User: The target is a DUF4325 domain-containing protein.

Target sequence: MQDLKIKEIVGDKCTGYNEGKRLFTILDSFLSKGISANVDMDGVVFASSSFFNAAFGELVLKYDIPFLRERLKFDKLSNKDKFLLSKSISLAKKVKEESTSDFSKATPASI

Starting nanobody, numbered sequentially: DVQLQESGGGLVQAGGSLRLSCAASGSVDNLIAMGWWRQAPGKEREFVARIARGGSTKLADSVKGRFTISIDSAENTLALQMNRLKPEDTAVYYCFALTDGRYWGQGTQVTVSS

The predicted pose of the binder on its target:
Amino acid sequence: MQDLKIKEIVGDKCTGYNEGKRLFTILDSFLSKGISANVDMDGVVFASSSFFNAAFGELVLKYDIPFLRERLKFDKLSNKDKFLLSKSISLAKKVKEESTSDFSKATPASI
Amino acid sequence: DVQLQESGGGLVQAGGSLRLSCAASGSVDNLIAMGWWRQAPGKEREFVARIARGGSTKLADSVKGRFTISIDSAENTLALQMNRLKPEDTAVYYCFALTDGRYWGQGTQVTVSS
Repeated sequence: MQDLKIKEIVGDKCTGYNEGKRLFTILDSFLSKGISANVDMDGVVFASSSFFNAAFGELVLKYDIPFLRERLKFDKLSNKDKFLLSKSISLAKKVKEESTSDFSKATPASI
Repeated sequence: DVQLQESGGGLVQAGGSLRLSCAASGSVDNLIAMGWWRQAPGKEREFVARIARGGSTKLADSVKGRFTISIDSAENTLALQMNRLKPEDTAVYYCFALTDGRYWGQGTQVTVSS
């Protein structure tokens, strides 16, 4: 388990895509090897939807959800951070399910 | 708010090729992915392809080996190269973008004649 202190990686303000991409790259390097990571947001005073989308939305598109749930942990998230993270995951999960399911087979009410 | 403009649709004979483009403008700083869905007359909209902002791709099984998706992140322009087209590829092709929500273009008609 790698403990990632986000403040040390991207600073106390996670304002945009570049900060999120930097974190994604680090997480992807561990997850691609099956190594678990803990995302510690202690000391981070601001995080944007762009940051969460770039860091975690793309992970959801790349990795299986059970795989991520087992290997990706979070600590010291504010309530706002939890909301934004949850929204990023939910949006990406919905798109992934629509694009990984065979709509011709997985459309039970397709009339 | 994201604006999507498709182009490159048209009429082509079976076995031919087309290249679709989709230009994204507006608030794209939080972009997660872009892609294409299509809808044939009387059918439900179906997934064709998506590409994550970081470059990973997914294509529907019906188009694998024939279609290629790419994104020019500098221009925020999505492309779909469609080769070896078949009549069953006839549809309106919709660009989509995923940011803080899902956004759709107006669609571009692709017609493949036998």

All structures and binding effects here are model predictions, not measurements.

True or false: R53K/T99D would boost the binder's predicted affinity.

Expert: False; predicted affinity falls sharply. In the starting design, R53 in CDR2 rests against the target's Y17, and T99 in CDR3 grazes the target's N53 and L91. The variant has no reliable bound arrangement, and this pair alone cannot show which mutation is responsible.

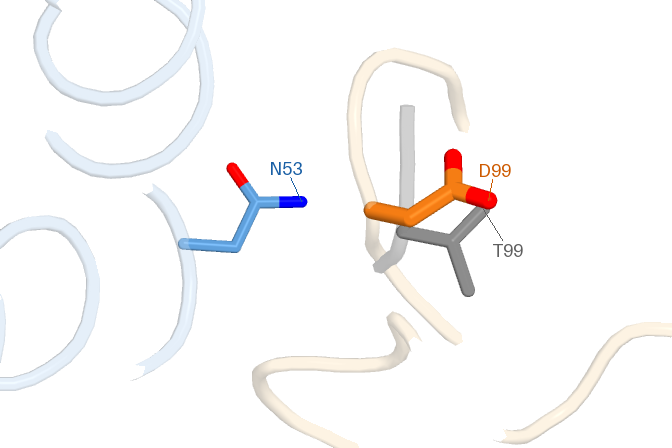
T99D near target N53, with the variant overlaid on the starting pose (old side chain gray, new orange, target blue). In every panel, a dashed line is a polar contact in that particular model; a bond that most other predictions lack is treated as absent in the text.

User: How would you characterise the impact of A33V/R102K on the bound state?

Expert: The modelled bound state is stabilised. In CDR1, A33 brushes the target's L61, and the larger valine also brushes V95. In CDR3, K102 keeps arginine's salt bridge to the target's E98, while losing contact with V95 and, in this model, moving away from the like-charged K94. Neither mutation can be credited separately, and both enter the baseline.

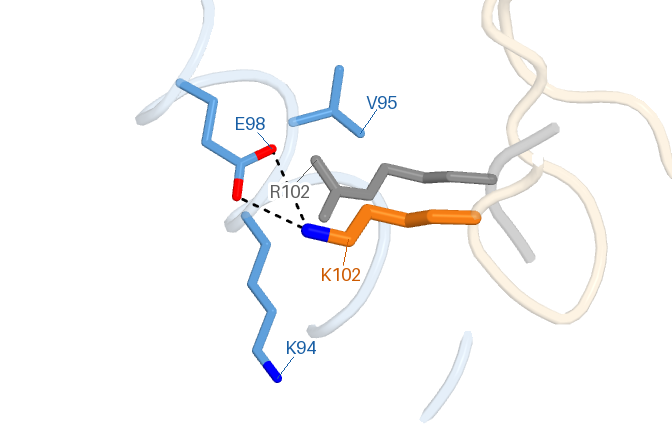
R102K with target K94, V95 and E98.

User: If I32L were made, would binding suffer?

Expert: No, predicted binding improves greatly. In the baseline, I32 in CDR1 packs only against the target's N53. Leucine keeps that contact and adds G57, E58, L61 and A92, while the binder's T99 gains a backbone hydrogen bond to N53. Leucine branches farther from the backbone, which probably lets it fit better between these helical residues. I32L joins the baseline.

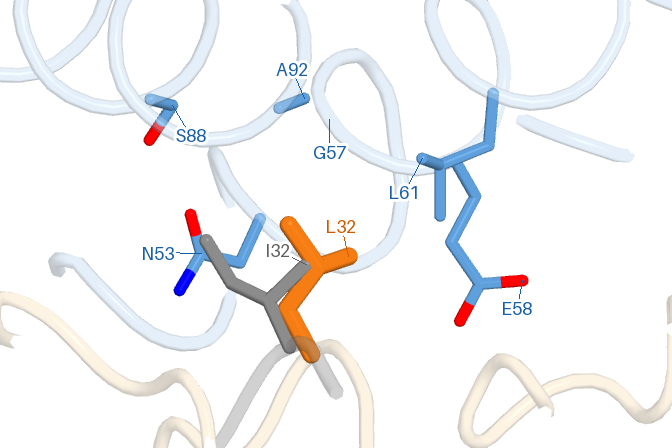
I32L among target N53, G57, E58, L61, S88 and A92.

User: Would A52T likely compromise the binder's hold?

Expert: Yes, the predicted hold weakens severely. A52 in CDR2 lightly touches the target's E58 and L61, and with threonine the model finds no dependable pose. There may be too little room for a branched side chain.

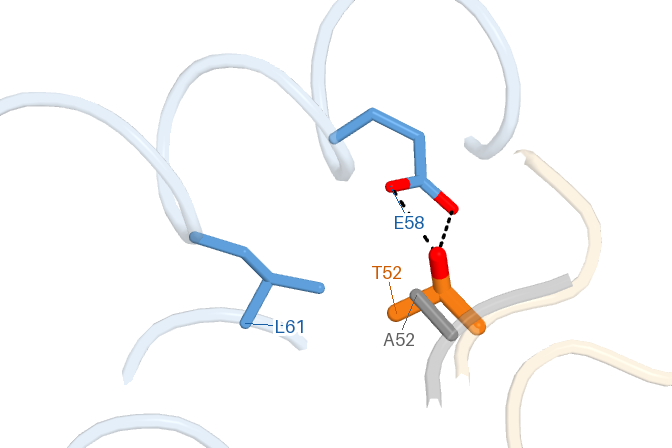
A52T beside target E58 and L61.

User: True or false: N30Q would raise predicted affinity.

Expert: False; predicted affinity goes down. N30 in CDR1 hydrogen-bonds to the target's S49, packs against S49 and S50, and makes backbone hydrogen bonds with S50 and N53. Glutamine retains only the S49 packing and the N53 bond. Its extra methylene probably carries the amide past its partner.

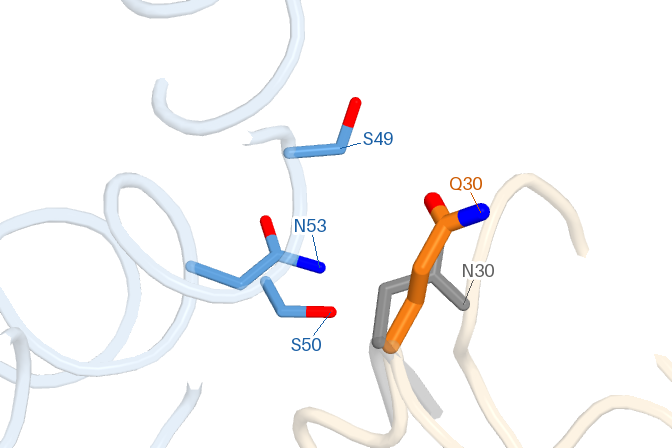
N30Q with target S49, S50 and N53.

User: What does D100W do to the bound state?

Expert: It is strongly destabilised in the model. D100 in CDR3 has a backbone hydrogen bond to the target's K87. Tryptophan gives that up and lies against S49, N53, L84, K87 and S88, while the binder's K102 loses packing it has with target K94 in the current baseline. The bulky ring may displace the loop, so broader contact need not mean a better fit.

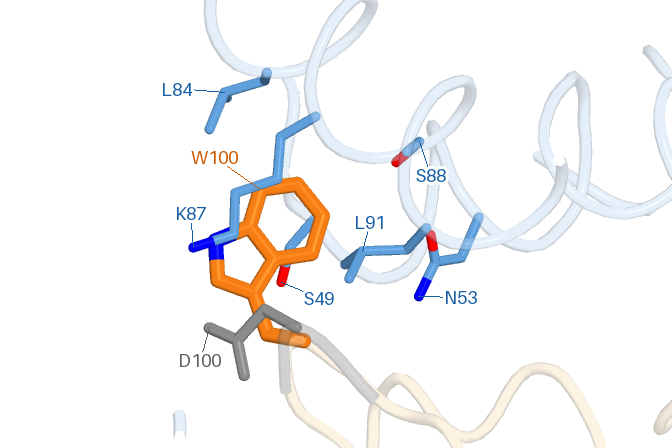
D100W with target S49, N53, L84, K87, S88 and L91.

User: Would binding suffer with R50L/D100G?

Expert: Yes, predicted binding suffers badly. R50 in CDR2 packs against and hydrogen-bonds to the target's S99, whereas leucine, with no polar tip, touches V95 instead. G100 preserves the backbone bond to target K87, but the binder's K102 moves away from K94. The lost S99 bond and a more flexible CDR3 are both plausible causes.

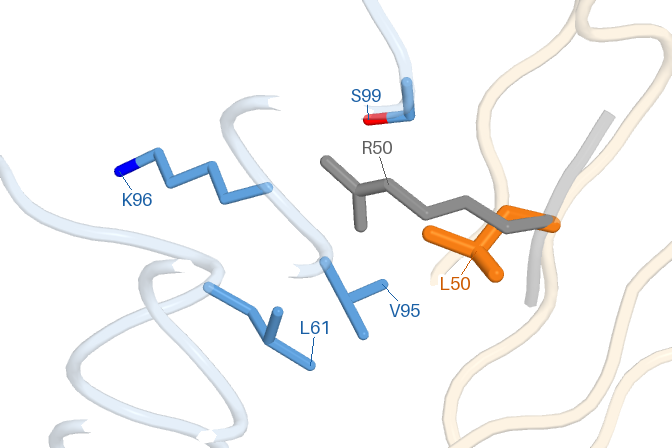
R50L with target L61, V95, K96 and S99.

User: Is R53H/K58S likely to loosen the binder's grip?

Expert: Yes, the predicted grip is much looser. Both sit in CDR2, where R53 leans on the target's Y17 and K58 only skims S99. The variant yields no trustworthy pose. Histidine lacks arginine's reach, but the serine could contribute too.

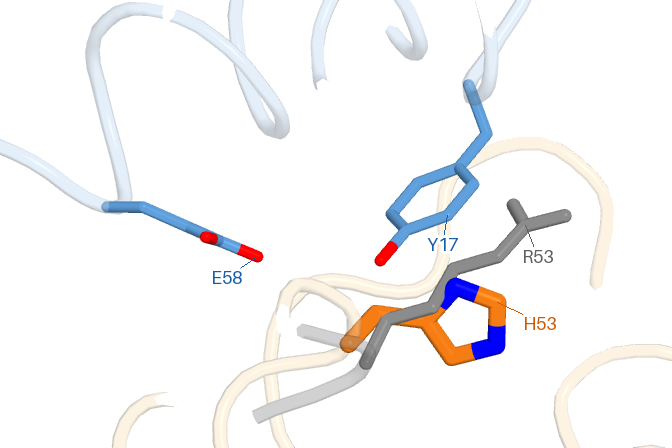
R53H near target Y17 and E58.

User: True or false: T99D alone would boost predicted affinity.

Expert: False; predicted affinity drops steeply. The baseline's T99 makes a backbone hydrogen bond with the target's N53, and with aspartate no convincing complex emerges. A charge may be poorly tolerated so near the target's hydrophobic L91. This mutation could therefore account for the R53K/T99D result, leaving R53K's own effect unknown.

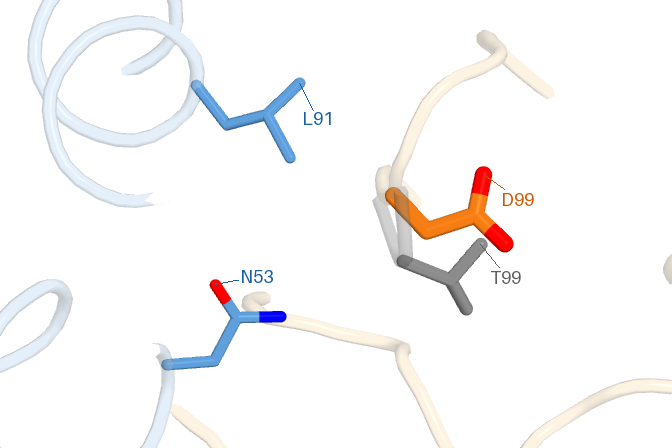
T99D near target N53 and L91.

User: How does D29L affect the bound state?

Expert: The computed bound state is destabilised. D29 in CDR1 makes a backbone hydrogen bond to the target's S50, and leucine keeps it, so the contacts do not explain the loss.

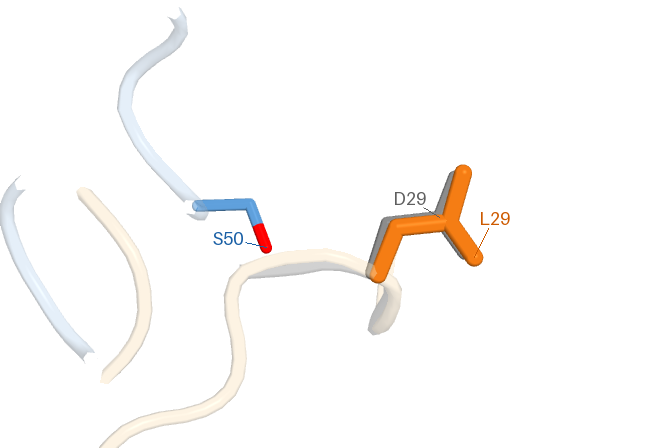
D29L beside target S50.

User: If D100Y were made, would binding suffer?

Expert: Yes, predicted binding suffers heavily. Where aspartate has its backbone bond to the target's K87, tyrosine leaves the binder without a settled pose. Together with D100W, this suggests that large aromatics fit poorly here. Losing a negative charge near K87 may also matter, since every replacement tried removes it.

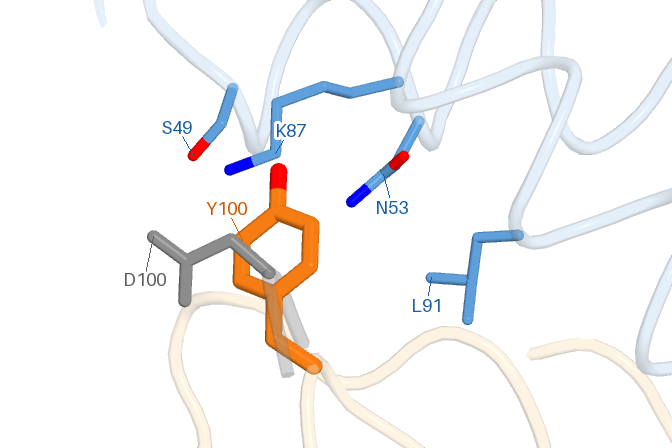
D100Y with target S49, N53, K87 and L91.

User: Would R53G likely compromise the hold on the target?

Expert: Yes, the modelled hold is far weaker. Glycine removes the side chain that lies on the target's Y17, and the pose becomes uncertain. Arginine's flat, charged tip suits aromatic rings, so this contact may be an anchor, though glycine could also loosen CDR2.

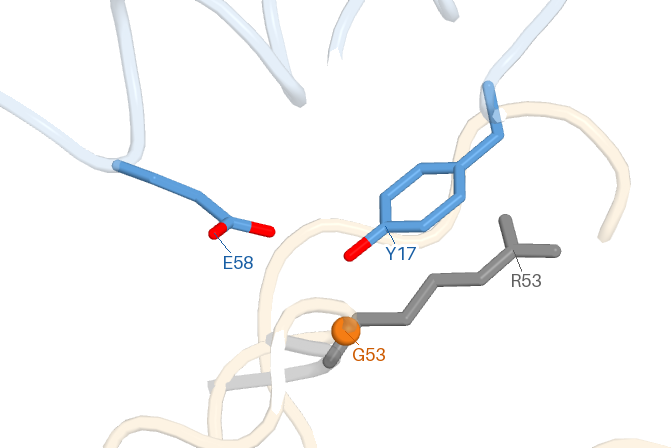
R53G near target Y17 and E58.

User: True or false: S56Y would increase predicted affinity.

Expert: True, predicted affinity goes up. S56 in CDR2 has no lasting contact with the target, while tyrosine reaches its L61 and K62. The ring probably helps by covering the leucine and the hydrocarbon stretch of the lysine. S56Y is carried into the baseline.

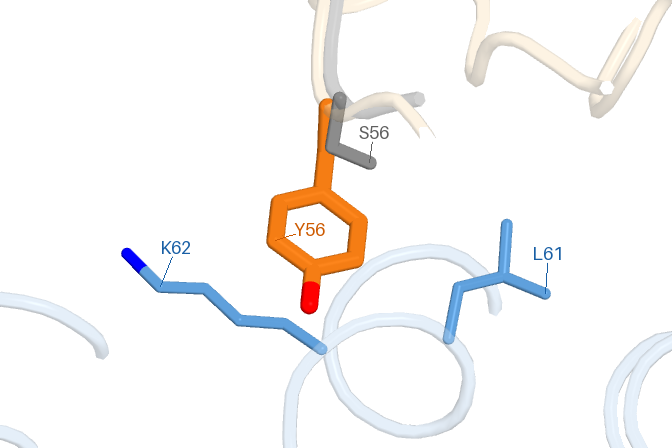
S56Y with target L61 and K62.

User: How would you characterise the impact of N30K?

Expert: The predicted complex is less stable. Like glutamine, lysine keeps the packing on target S49 and the backbone bond to N53, but loses the S49 hydrogen bond and all contact with S50. The binder's K102 also leaves target K94. Both longer replacements suggest that asparagine's short reach suits this spot.

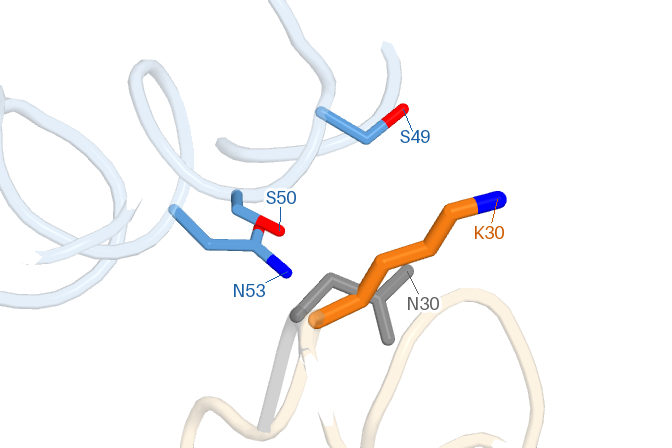
N30K with target S49, S50 and N53.

User: Would binding suffer from Y56W?

Expert: Yes, predicted binding weakens. Tryptophan trades tyrosine's contacts with target L61 and K62 for F24 and E58, and the binder's A52 loses the packing it now has on E58. The binder's D100 regains a backbone bond to K87, absent from the current baseline, but apparently this does not compensate. The larger ring seems not to fit tyrosine's place.

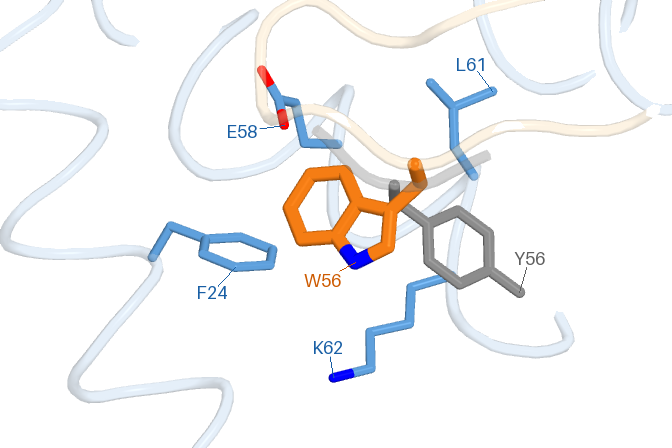
Y56W with target F24, E58, L61 and K62.

User: Would L32V/Y56W likely compromise the hold?

Expert: Yes, the predicted loss is large. In the baseline, L32 packs against the target's N53, G57, E58, L61 and A92, and Y56 against L61 and K62. The variant has no credible pose. Since Y56W alone costs less and still docks, the shorter valine probably adds to the damage by underfilling leucine's site.

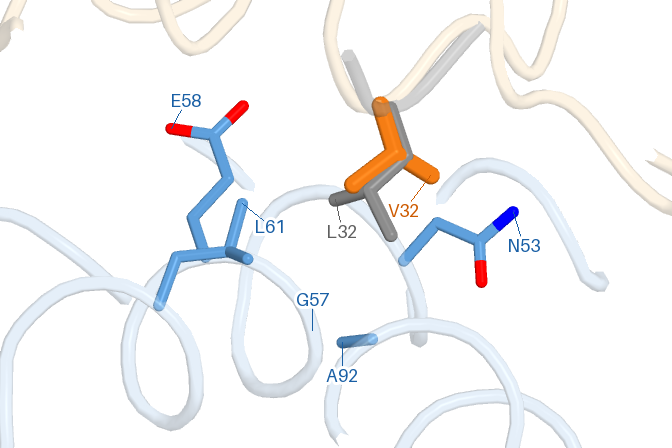
L32V among target N53, G57, E58, L61 and A92.

User: Which design comes out best, and what does this target want from a binder?

Expert: The best carries I32L/A33V/S56Y/R102K. It has a confidently modelled interface and is predicted to bind far better than the starting design.

Its sequence is: DVQLQESGGGLVQAGGSLRLSCAASGSVDNLLVMGWWRQAPGKEREFVARIARGGYTKLADSVKGRFTISIDSAENTLALQMNRLKPEDTAVYYCFALTDGKYWGQGTQVTVSS

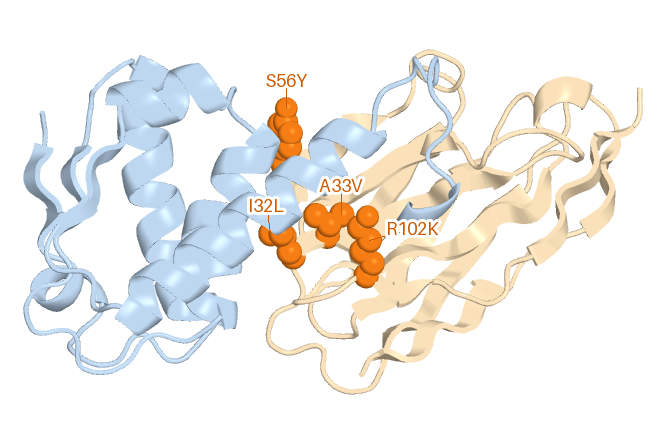
The final complex, with the target pale blue, the binder pale orange and side chains that differ from the start as orange spheres.

The predictions favor well-fitted hydrophobic packing around the target's L61: leucine at binder position 32 and tyrosine at 56, with V33 alongside, although valine's own contribution is never isolated. The binder's F96 and L98 cover the target's V95, L98 also meets L91, and framework residues F47 and R45 touch target S99 and I111. None of these four is varied.

Around that packing, the predictions favor a short amide at binder position 30 for target S49 and S50, arginine at 53 against Y17, and a small residue at 52 beside E58. They also support keeping the binder's D29, T99 and D100 and, less directly, R50 for its hydrogen bond to S99 and a positive charge at 102 for E98.

They disfavor longer side chains at binder position 30, leucine at 29, threonine at 52, glycine at 53, tryptophan at 56, aspartate at 99, large aromatics at 100 and, probably, valine at 32.